A tryptophan on one of the target's helices sat beside a tyrosine and a phenylalanine, offering a broad aromatic surface, with a methionine-bearing loop and several glutamates nearby. The target was an SGNH hydrolase-type esterase domain-containing protein from the Terrabacteria group, and the binder was an 89-residue minibinder. Every structure and every effect on binding described here was computed, not measured.

Target sequence: MKKVLLLGDSIRMGYDEYVRDLLKDKCEVYYDDKDNGRFAAYTLWQANQLFRKHGKFDVVHWNNGYWDMNIEAPMTEAIHPIVEYIHFFKRIIGEIRNNGAAIIFATTTPVLSSGYSLDNTGTAVHIQFNNDWVVHYNETAKRVAAEESITVNDLYELMLQDKSYYKCEDGLHLTEEGYRLCAEQAAKLILEKL

Starting binder: MASDKLRASQNVKLDGEDATLTVEYDLKTNEAVIYINGEKIEYPNYIYFFLDPNRKRAYAIFEDPDGEKFIVHAYIKDGKLKMIVRPDF

Predicted starting complex, target first:
């Protein structure tokens, strides 16, 4: 049976089970259900670990964006400024190709807020969001994807259609309906590559 | 402390208990070391460690004894080592 890998941040973690359910009779769907893909450099490391563990995949569906572009005070720049994002983006493409899998890149979904604060480690951290950064990183990612002939799953455009797909607290994470719709579009594109 | 090594410490909660997390960054070797309450953390007590020598940054994912993960970002600002500790979300 064909093998599919899902990589990505908490958005992937929100839709990954729905994708597995939609494809249960078509392919085996793999993902780390306990480990966030985070920023691109980490996703590259995680991908290599999963390739070593599970061998060759037929399709890899992946996203990176939020962790790369967001600014975590008191830091004054992104974890991966756009040049570094491109660098790791291309390295992830290369590692997936070395595995022999077809590639689908999912764009980063809109953010509807300017950020939020984390305080459950005893240390307050404020994470700044900006949808202009999401648009900029997505435009750059889509340009590289086009140059590399990589299929794009435009989840940004999908989630932009209705604010009701969003939980109201952080303006970033989706409702279950939002995740289900992301999974349906992902599953469709994955089946086209199998 | 030697001019080639920078340190930052921060109080954190590990398994519900207060602890001191310290990062030491060696400017000469571009290596970072993490301490909990003065004890050096070695594999397998962390999952991932990434150095960015161009920007003098280190990233680590540390797992506490209960399996809870958090991220340590260490960076240099104004000649001083700073760090951010956040939950894994």
């Amino acid at each position: 049976m064909k093998k599919v890998l899902l990589l990505g941040d908490s958005i992937r973690m929100g839709y990954d089970e729905y994708v597995r359910d939609l494809l249960k009779d078509k392919c085996e769907v793999y993902y780390d259900d306990k480990d966030n893909g985070r920023f691109a450099a980490y996703t590259l490391w995680q991908a290599n670990q999963l390739f070593r563990k599970h061998g060759k995949f037929d399709v890899v569906h992946w996203n990176n964006g939020y962790w790369d572009m967001n600014i975590e005070a008191p830091m004054t720049e992104a974890i991966h400024p756009i040049v570094e994002y491109i660098h790791f983006f291309k390295r992830i493409i290369g590692e997936i190709r070395n595995n022999g899998a077809a590639i689908i890149f999912a764009t980063t979904t809109p953010v509807l807020s300017s950020g939020y604060s984390l305080d459950n480690t005893g240390t307050a951290v404020h994470i700044q969001f900006n949808n202009d950064w999401v648009v900029h990183y997505n435009e750059t990612a889509k340009r590289v994807a086009a140059e590399e002939s990589i299929t794009v799953n435009d989840l940004y455009e999908l989630m932009l259609q209705d604010k009701s797909y969003y939980k109201c607290e952080d303006g970033l994470h989706l409702t279950e309906e939002g995740y289900r719709l992301c999974a349906e579009q992902a599953a469709k594109l994955i089946l086209e590559k199998l | 402390m030697a001019s080639d090594k920078l340190r930052a410490s921060q109080n954190v909660k590990l398994d519900g208990e207060d602890a001191t997390l310290t990062v030491e960054y060696d400017l000469k070797t571009n290596e970072a070391v993490i301490y909990i309450n003065g004890e050096k953390i070695e594999y397998p007590n962390y999952i991932y460690f990434f150095l960015d020598p161009n920007r003098k940054r280190a990233y680590a994912i540390f797992e506490d004894p209960d399996g809870e993960k958090f991220i340590v970002h260490a960076y240099i600002k104004d000649g001083k080592l700073k760090m951010i500790v956040r939950p894994d979300f």

The binder initially laid its strands across this surface. I will call binder residues by position and reserve names like W45 for the target. Each step was compared with the parent sequence, the best design up to that point.

## Step 1: positions 55 and 86

R to P at position 55 and R to Q at position 86 decreased predicted affinity. The loop arginine at 55 had formed salt bridges with E77 and E84, while the strand arginine at 86 had paired with E72 and rested on W67. The variant could not be placed reliably, perhaps because both charges facing these glutamates were gone.

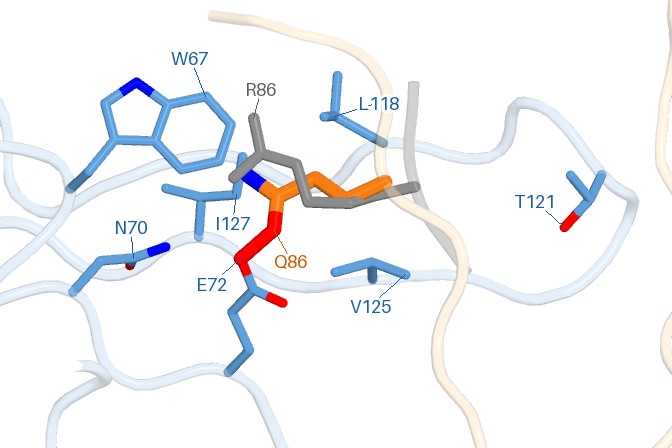
R to Q at position 86 is shown near W67 and E72, with the old side chain gray, the new one orange and target residues blue. The close-ups each come from a single predicted structure, whose polar contacts are dashed; some don't hold up in repeat predictions, and the text doesn't count them.

## Step 2: positions 48, 50 and 87

Predicted affinity increased with Y to F at position 48, F to Y at 50 and P to L at 87. On its strand, position 48 kept Y42 and W45 and added F39 and A41, suggesting that a plain ring suited this nonpolar patch. The tyrosine at 50 stayed against F88 and hydrogen-bonded to E84, and the loop backbone at 87 bonded to N120. All three were carried forward.

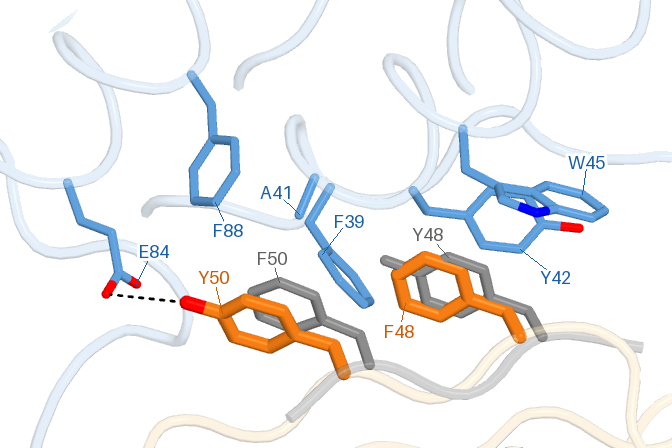
Y to F at position 48 and F to Y at 50 appear with F39, Y42, W45, E84 and F88.

## Step 3: positions 73 and 75

H to N at position 73 and Y to Q at 75, on one strand, increased predicted affinity. Asparagine preserved the histidine's hydrogen bond to E72 but left I79. Glutamine traded packing on M75 for a hydrogen bond to E77, plausibly a good use of an amide beside an acid. This became the parent sequence.

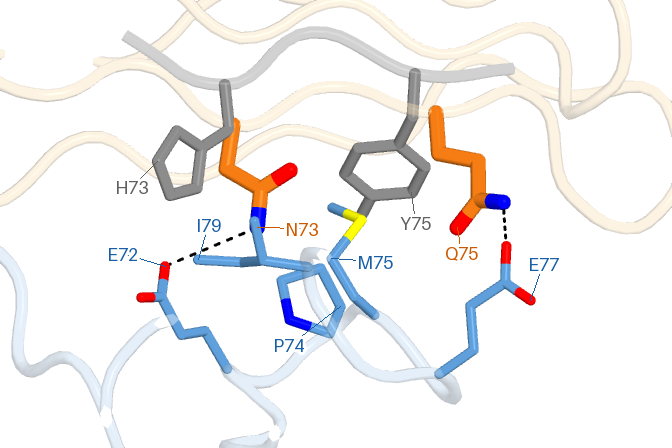
H to N at position 73 and Y to Q at 75 appear with E72, M75 and E77.

## Step 4: positions 55 and 87

With R to L at position 55 and L to F at 87, predicted affinity decreased. Position 87 retained its contacts with N120. The leucine at 55 merely lay against E84, so the loss of both salt bridges and a bond to the I79 backbone was the likelier cause.

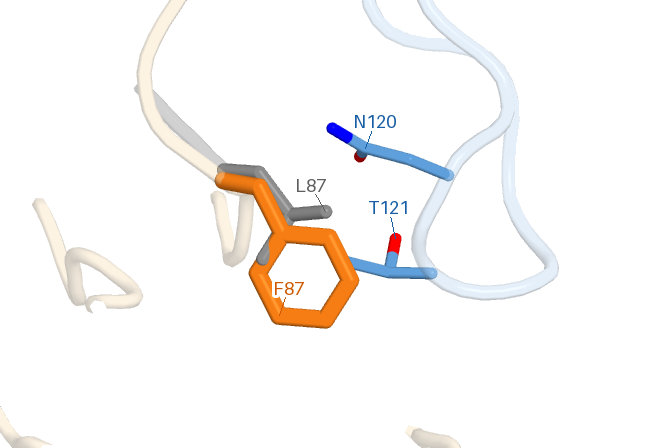
L to F at position 87 is shown beside N120 and T121.

## Step 5: positions 48, 61 and 84

F to N at position 48, I to P at 61 and I to W at 84 decreased predicted affinity sharply, leaving no trustworthy binding arrangement. The old side chains had covered the aromatic patch, R38 and V125. Losing a ring, putting proline into a strand or adding bulk could each have been responsible.

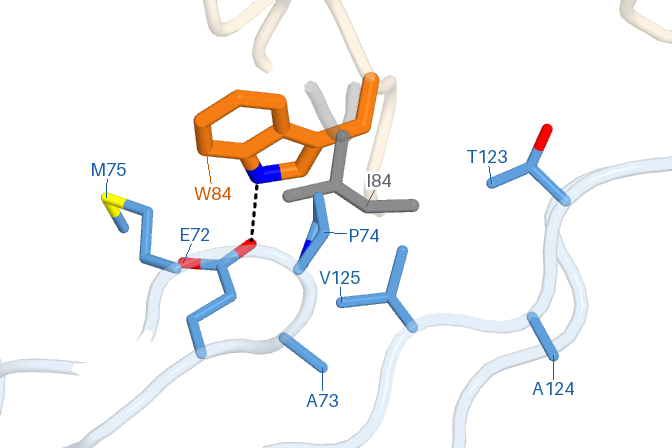
I to W at position 84 is shown near P74, M75 and V125.

## Step 6: positions 55 and 88

A large decrease in predicted affinity followed R to V at position 55 and D to N at 88. The aspartate, in the binder's tail, had formed a salt bridge with R38. Neither new residue held a lasting contact, so charge pairs vanished at two separate places, which probably explained the drop.

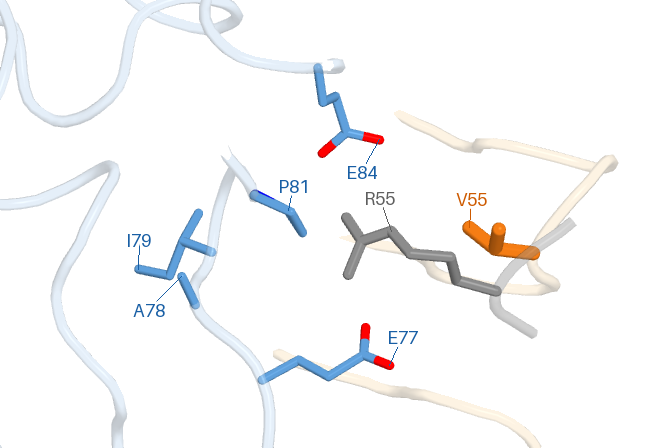
R to V at position 55 is shown with E77, I79 and E84.

## Step 7: positions 47 and 89

I to K at position 47 and F to H at 89 left predicted affinity essentially unchanged. The terminal phenylalanine had nestled among W67, I127, L172 and their neighbors, whereas histidine only grazed Y116 and L118. Position 47, previously just brushing Y42 and W45, gained a salt bridge with D35 that may have compensated. The parent sequence stayed.

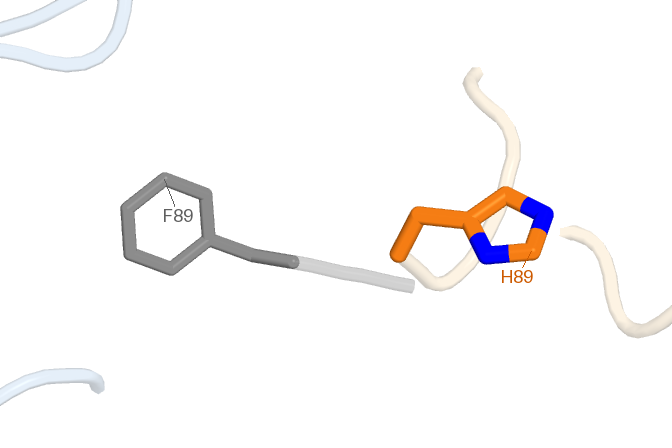
F to H at position 89 is shown with the old binder overlaid on the new pose and no target residue close enough to draw.

## Step 8: positions 10, 48, 73 and 87

Q to L at position 10, F to N at 48, N to L at 73 and L to I at 87 greatly decreased predicted affinity. The old residues had met T123, the aromatic patch, E72 and N120, respectively, but no dependable complex emerged now. As in step 5, asparagine at 48 was a suspect, though it was never tested alone.

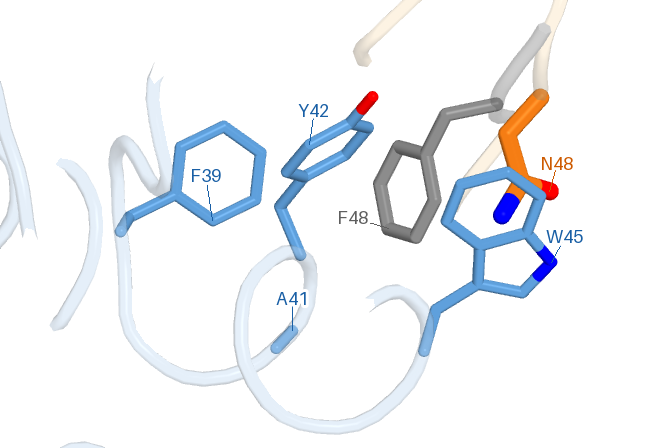
F to N at position 48 is shown with F39, Y42 and W45, the variant overlaid on the earlier pose.

## Step 9: positions 77 and 86

Predicted affinity held about level after K to T at position 77 and R to K at 86. Lysine reproduced the arginine's salt bridge to E72 and its packing on W67, V125 and I127, suggesting that either long, positive side chain would serve. Position 77 lost its hydrogen bond to T76 at little apparent cost. Neither replacement was kept.

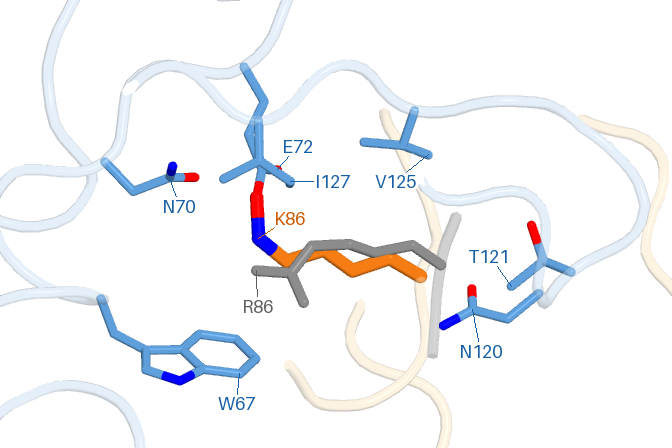
R to K at position 86 appears among W67, E72, V125 and I127.

## Step 10: positions 52, 71, 75 and 86

D to S at position 52, I to A at 71, Q to K at 75 and R to Q at 86 together decreased predicted affinity. Serine removed a like charge near E84, and lysine shifted from E77 to P74, M75 and T76. However, positions 71 and 86 both left W67, and the salt bridge to E72 became a neutral hydrogen bond. Those losses may have outweighed any gain.

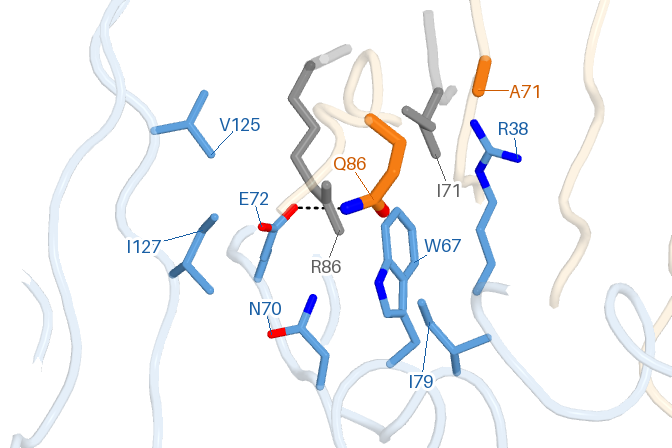
R to Q at position 86 and I to A at 71 appear with W67 and E72.

## Step 11: positions 57 and 84

After R to A at position 57 and I to P at 84, predicted affinity decreased steeply, and the binder's placement became uncertain. The arginine had bonded to the A78 backbone, and the isoleucine had touched V125. Alanine could not offer that bond, and proline may have distorted its strand.

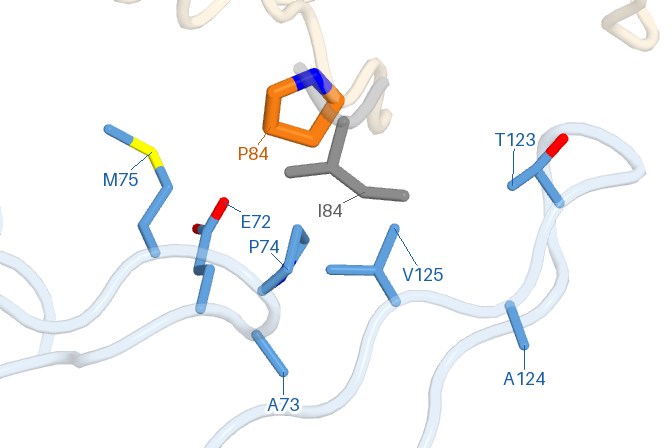
I to P at position 84 is shown near P74, M75 and V125.

## Step 12: positions 13 and 73

K to E at position 13 and N to D at 73 made little difference to predicted affinity. Position 13 lost a backbone bond to T121, and position 73 moved from E72 to M75. New contacts from positions 57 and 75 may have balanced this. The parent sequence was retained.

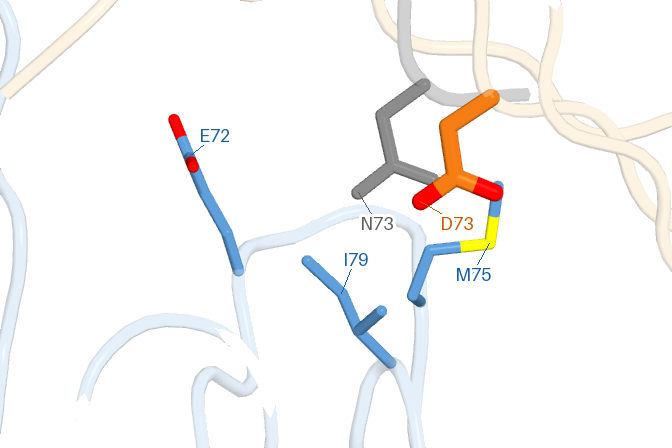
N to D at position 73 is shown with E72, M75 and I79.

## Step 13: positions 12, 55, 59 and 85

Predicted affinity decreased markedly with V to L at position 12, R to N at 55, Y to V at 59 and V to N at 85. The binder shifted, and positions 12 and 85 left T121. Position 59 kept F39 but lost I79, while asparagine at 55 reached the E77 backbone without either salt bridge. With so much moving, no single cause stood out.

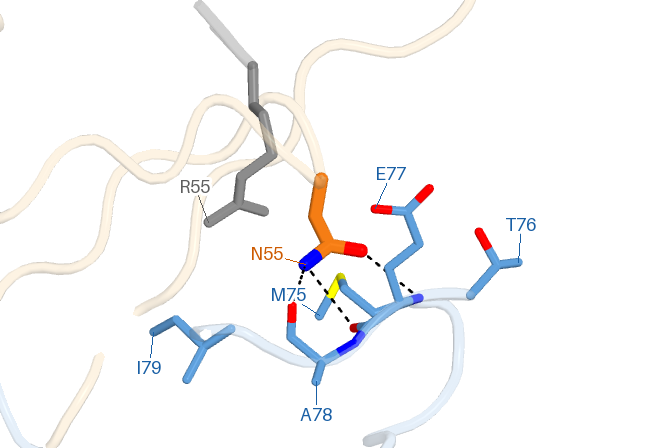
R to N at position 55 appears with M75 and E77, the old binder overlaid on the new pose.

## Step 14: positions 70 and 74

F to L at position 70 and A to E at 74 decreased predicted affinity. Leucine only skimmed T121, where the ring had rested, and position 74 remained marginal to M75. These small contact changes did not clearly explain the result.

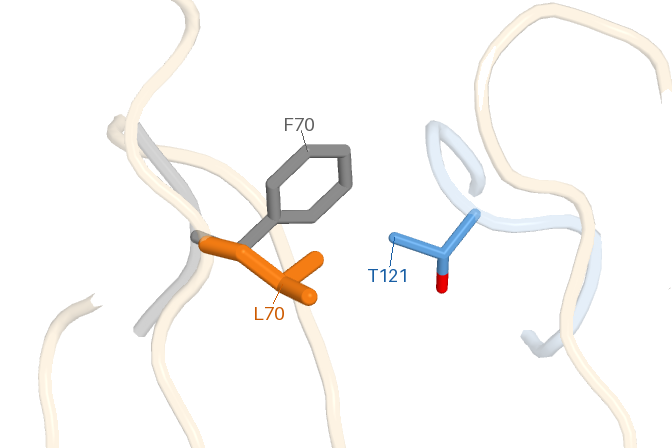
F to L at position 70 is shown beside T121.

## Step 15: positions 55 and 75

R to M at position 55 and Q to D at 75 brought a decrease in predicted affinity. Methionine had length but no charge, and scarcely reached E77. Aspartate gave up the hydrogen bond to E77 and lay on M75. Both replacements thus removed partners for the same glutamate, a likely reason.

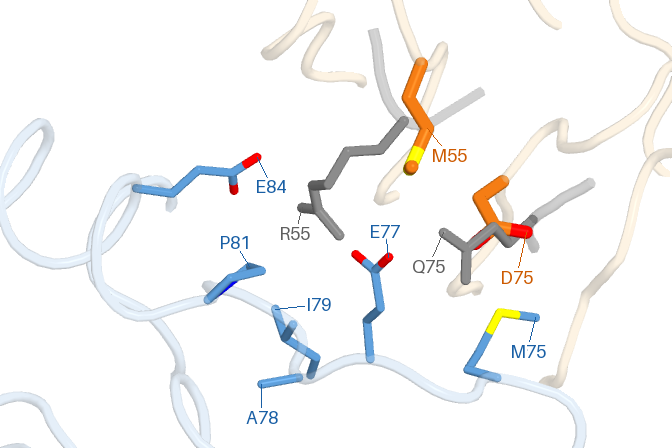
R to M at position 55 and Q to D at 75 appear with M75, E77 and E84.

## Step 16: positions 59 and 77

With Y to L at position 59 and K to I at 77, predicted affinity increased. Leucine spanned F39 and I79 as tyrosine had, and as valine in step 13 had not. Isoleucine exchanged a hydrogen bond to T76 for packing on M75, whose nonpolar side chain probably welcomed it. Both entered the parent sequence.

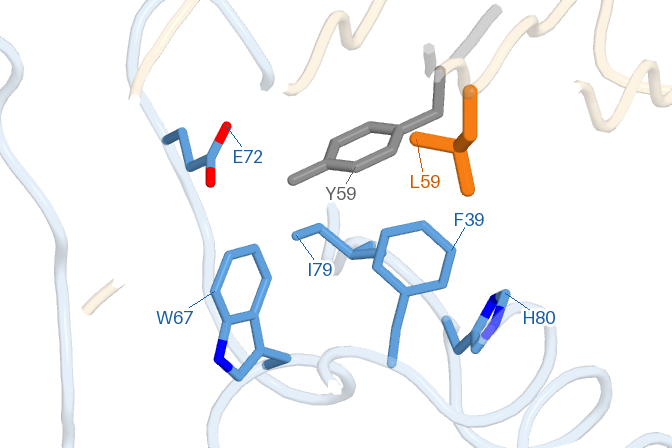
Y to L at position 59 is shown with F39 and I79.

## Step 17: positions 69 and 88

K to R at position 69 and D to A at 88 left predicted affinity about where it was. Position 69, previously in slight contact, bonded to D35 and Y42 but brought its charge near R38. Position 88 swapped its salt bridge with R38 for a backbone bond and packing. Gains and losses apparently cancelled, and neither replacement was adopted.

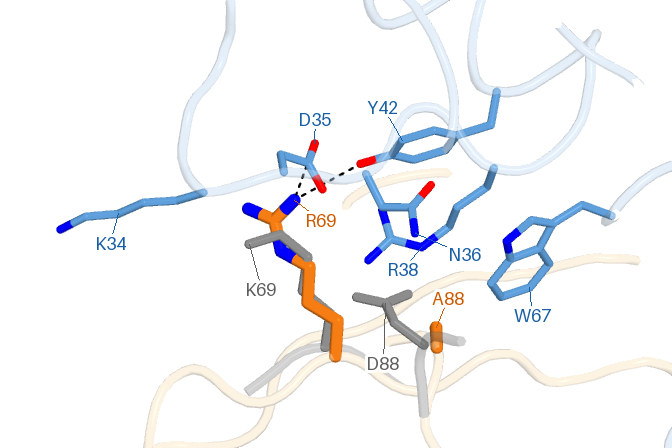
K to R at position 69 and D to A at 88 appear with D35, R38 and Y42.

## Step 18: positions 11, 50, 61 and 77

N to T at position 11, Y to E at 50, I to V at 61 and I to F at 77 increased predicted affinity. Position 11 stayed peripheral, position 50 lost its bond to E84 and most contact with F88, and position 61 kept Y42 but left R38. Phenylalanine at 77 covered both M75 and E77, and the lysine at 69 gained a salt bridge with D35. These gains may have prevailed, and all four replacements were kept.

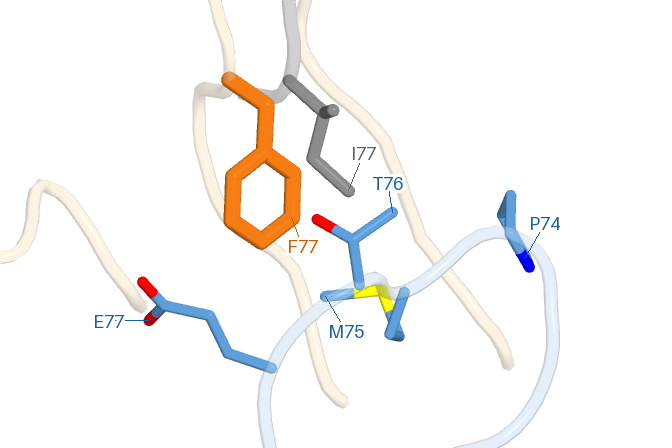
I to F at position 77 is shown with M75 and E77.

## What the target asked of a binder

Step 18 gave the best design, with a confidently modelled interface and predicted affinity far above that of the start.

Final binder: MASDKLRASQTVKLDGEDATLTVEYDLKTNEAVIYINGEKIEYPNYIFFELDPNRKRALAVFEDPDGEKFIVNAQIFDGKLKMIVRLDF

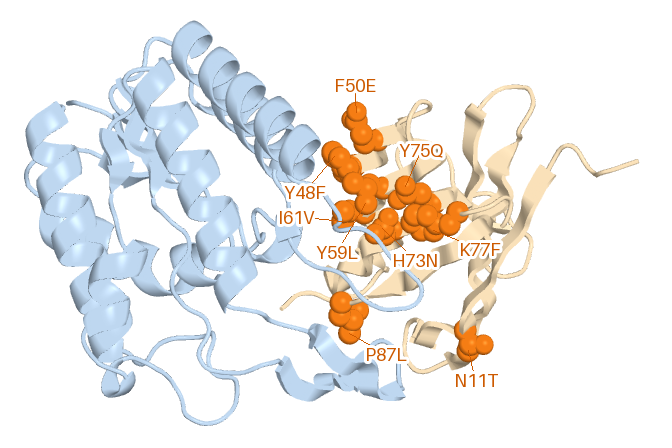
The whole final complex is shown with the target pale blue, the binder pale orange and side chains differing from the start as orange spheres.

Because replacements always came in groups, the lessons for individual positions remained inferences. The predictions favored nonpolar cover for the aromatic surface: phenylalanine at 48 against F39, Y42 and W45, leucine at 59 across F39 and I79, and isoleucine at 71 by W67. They also favored a hydrophobic side chain at 77 over M75.

For the glutamates, they favored arginine at 55 facing E77 and E84, arginine or lysine at 86 facing E72, and glutamine at 75 bonding to E77. Every variant without the arginine at 55 lost predicted affinity. Positions 50, 69, 88 and 89 appeared more tolerant, at least alongside other replacements.

The predictions argued against neutral residues at 55 or 86, asparagine at 48, proline in the contacting strands and tryptophan at 84.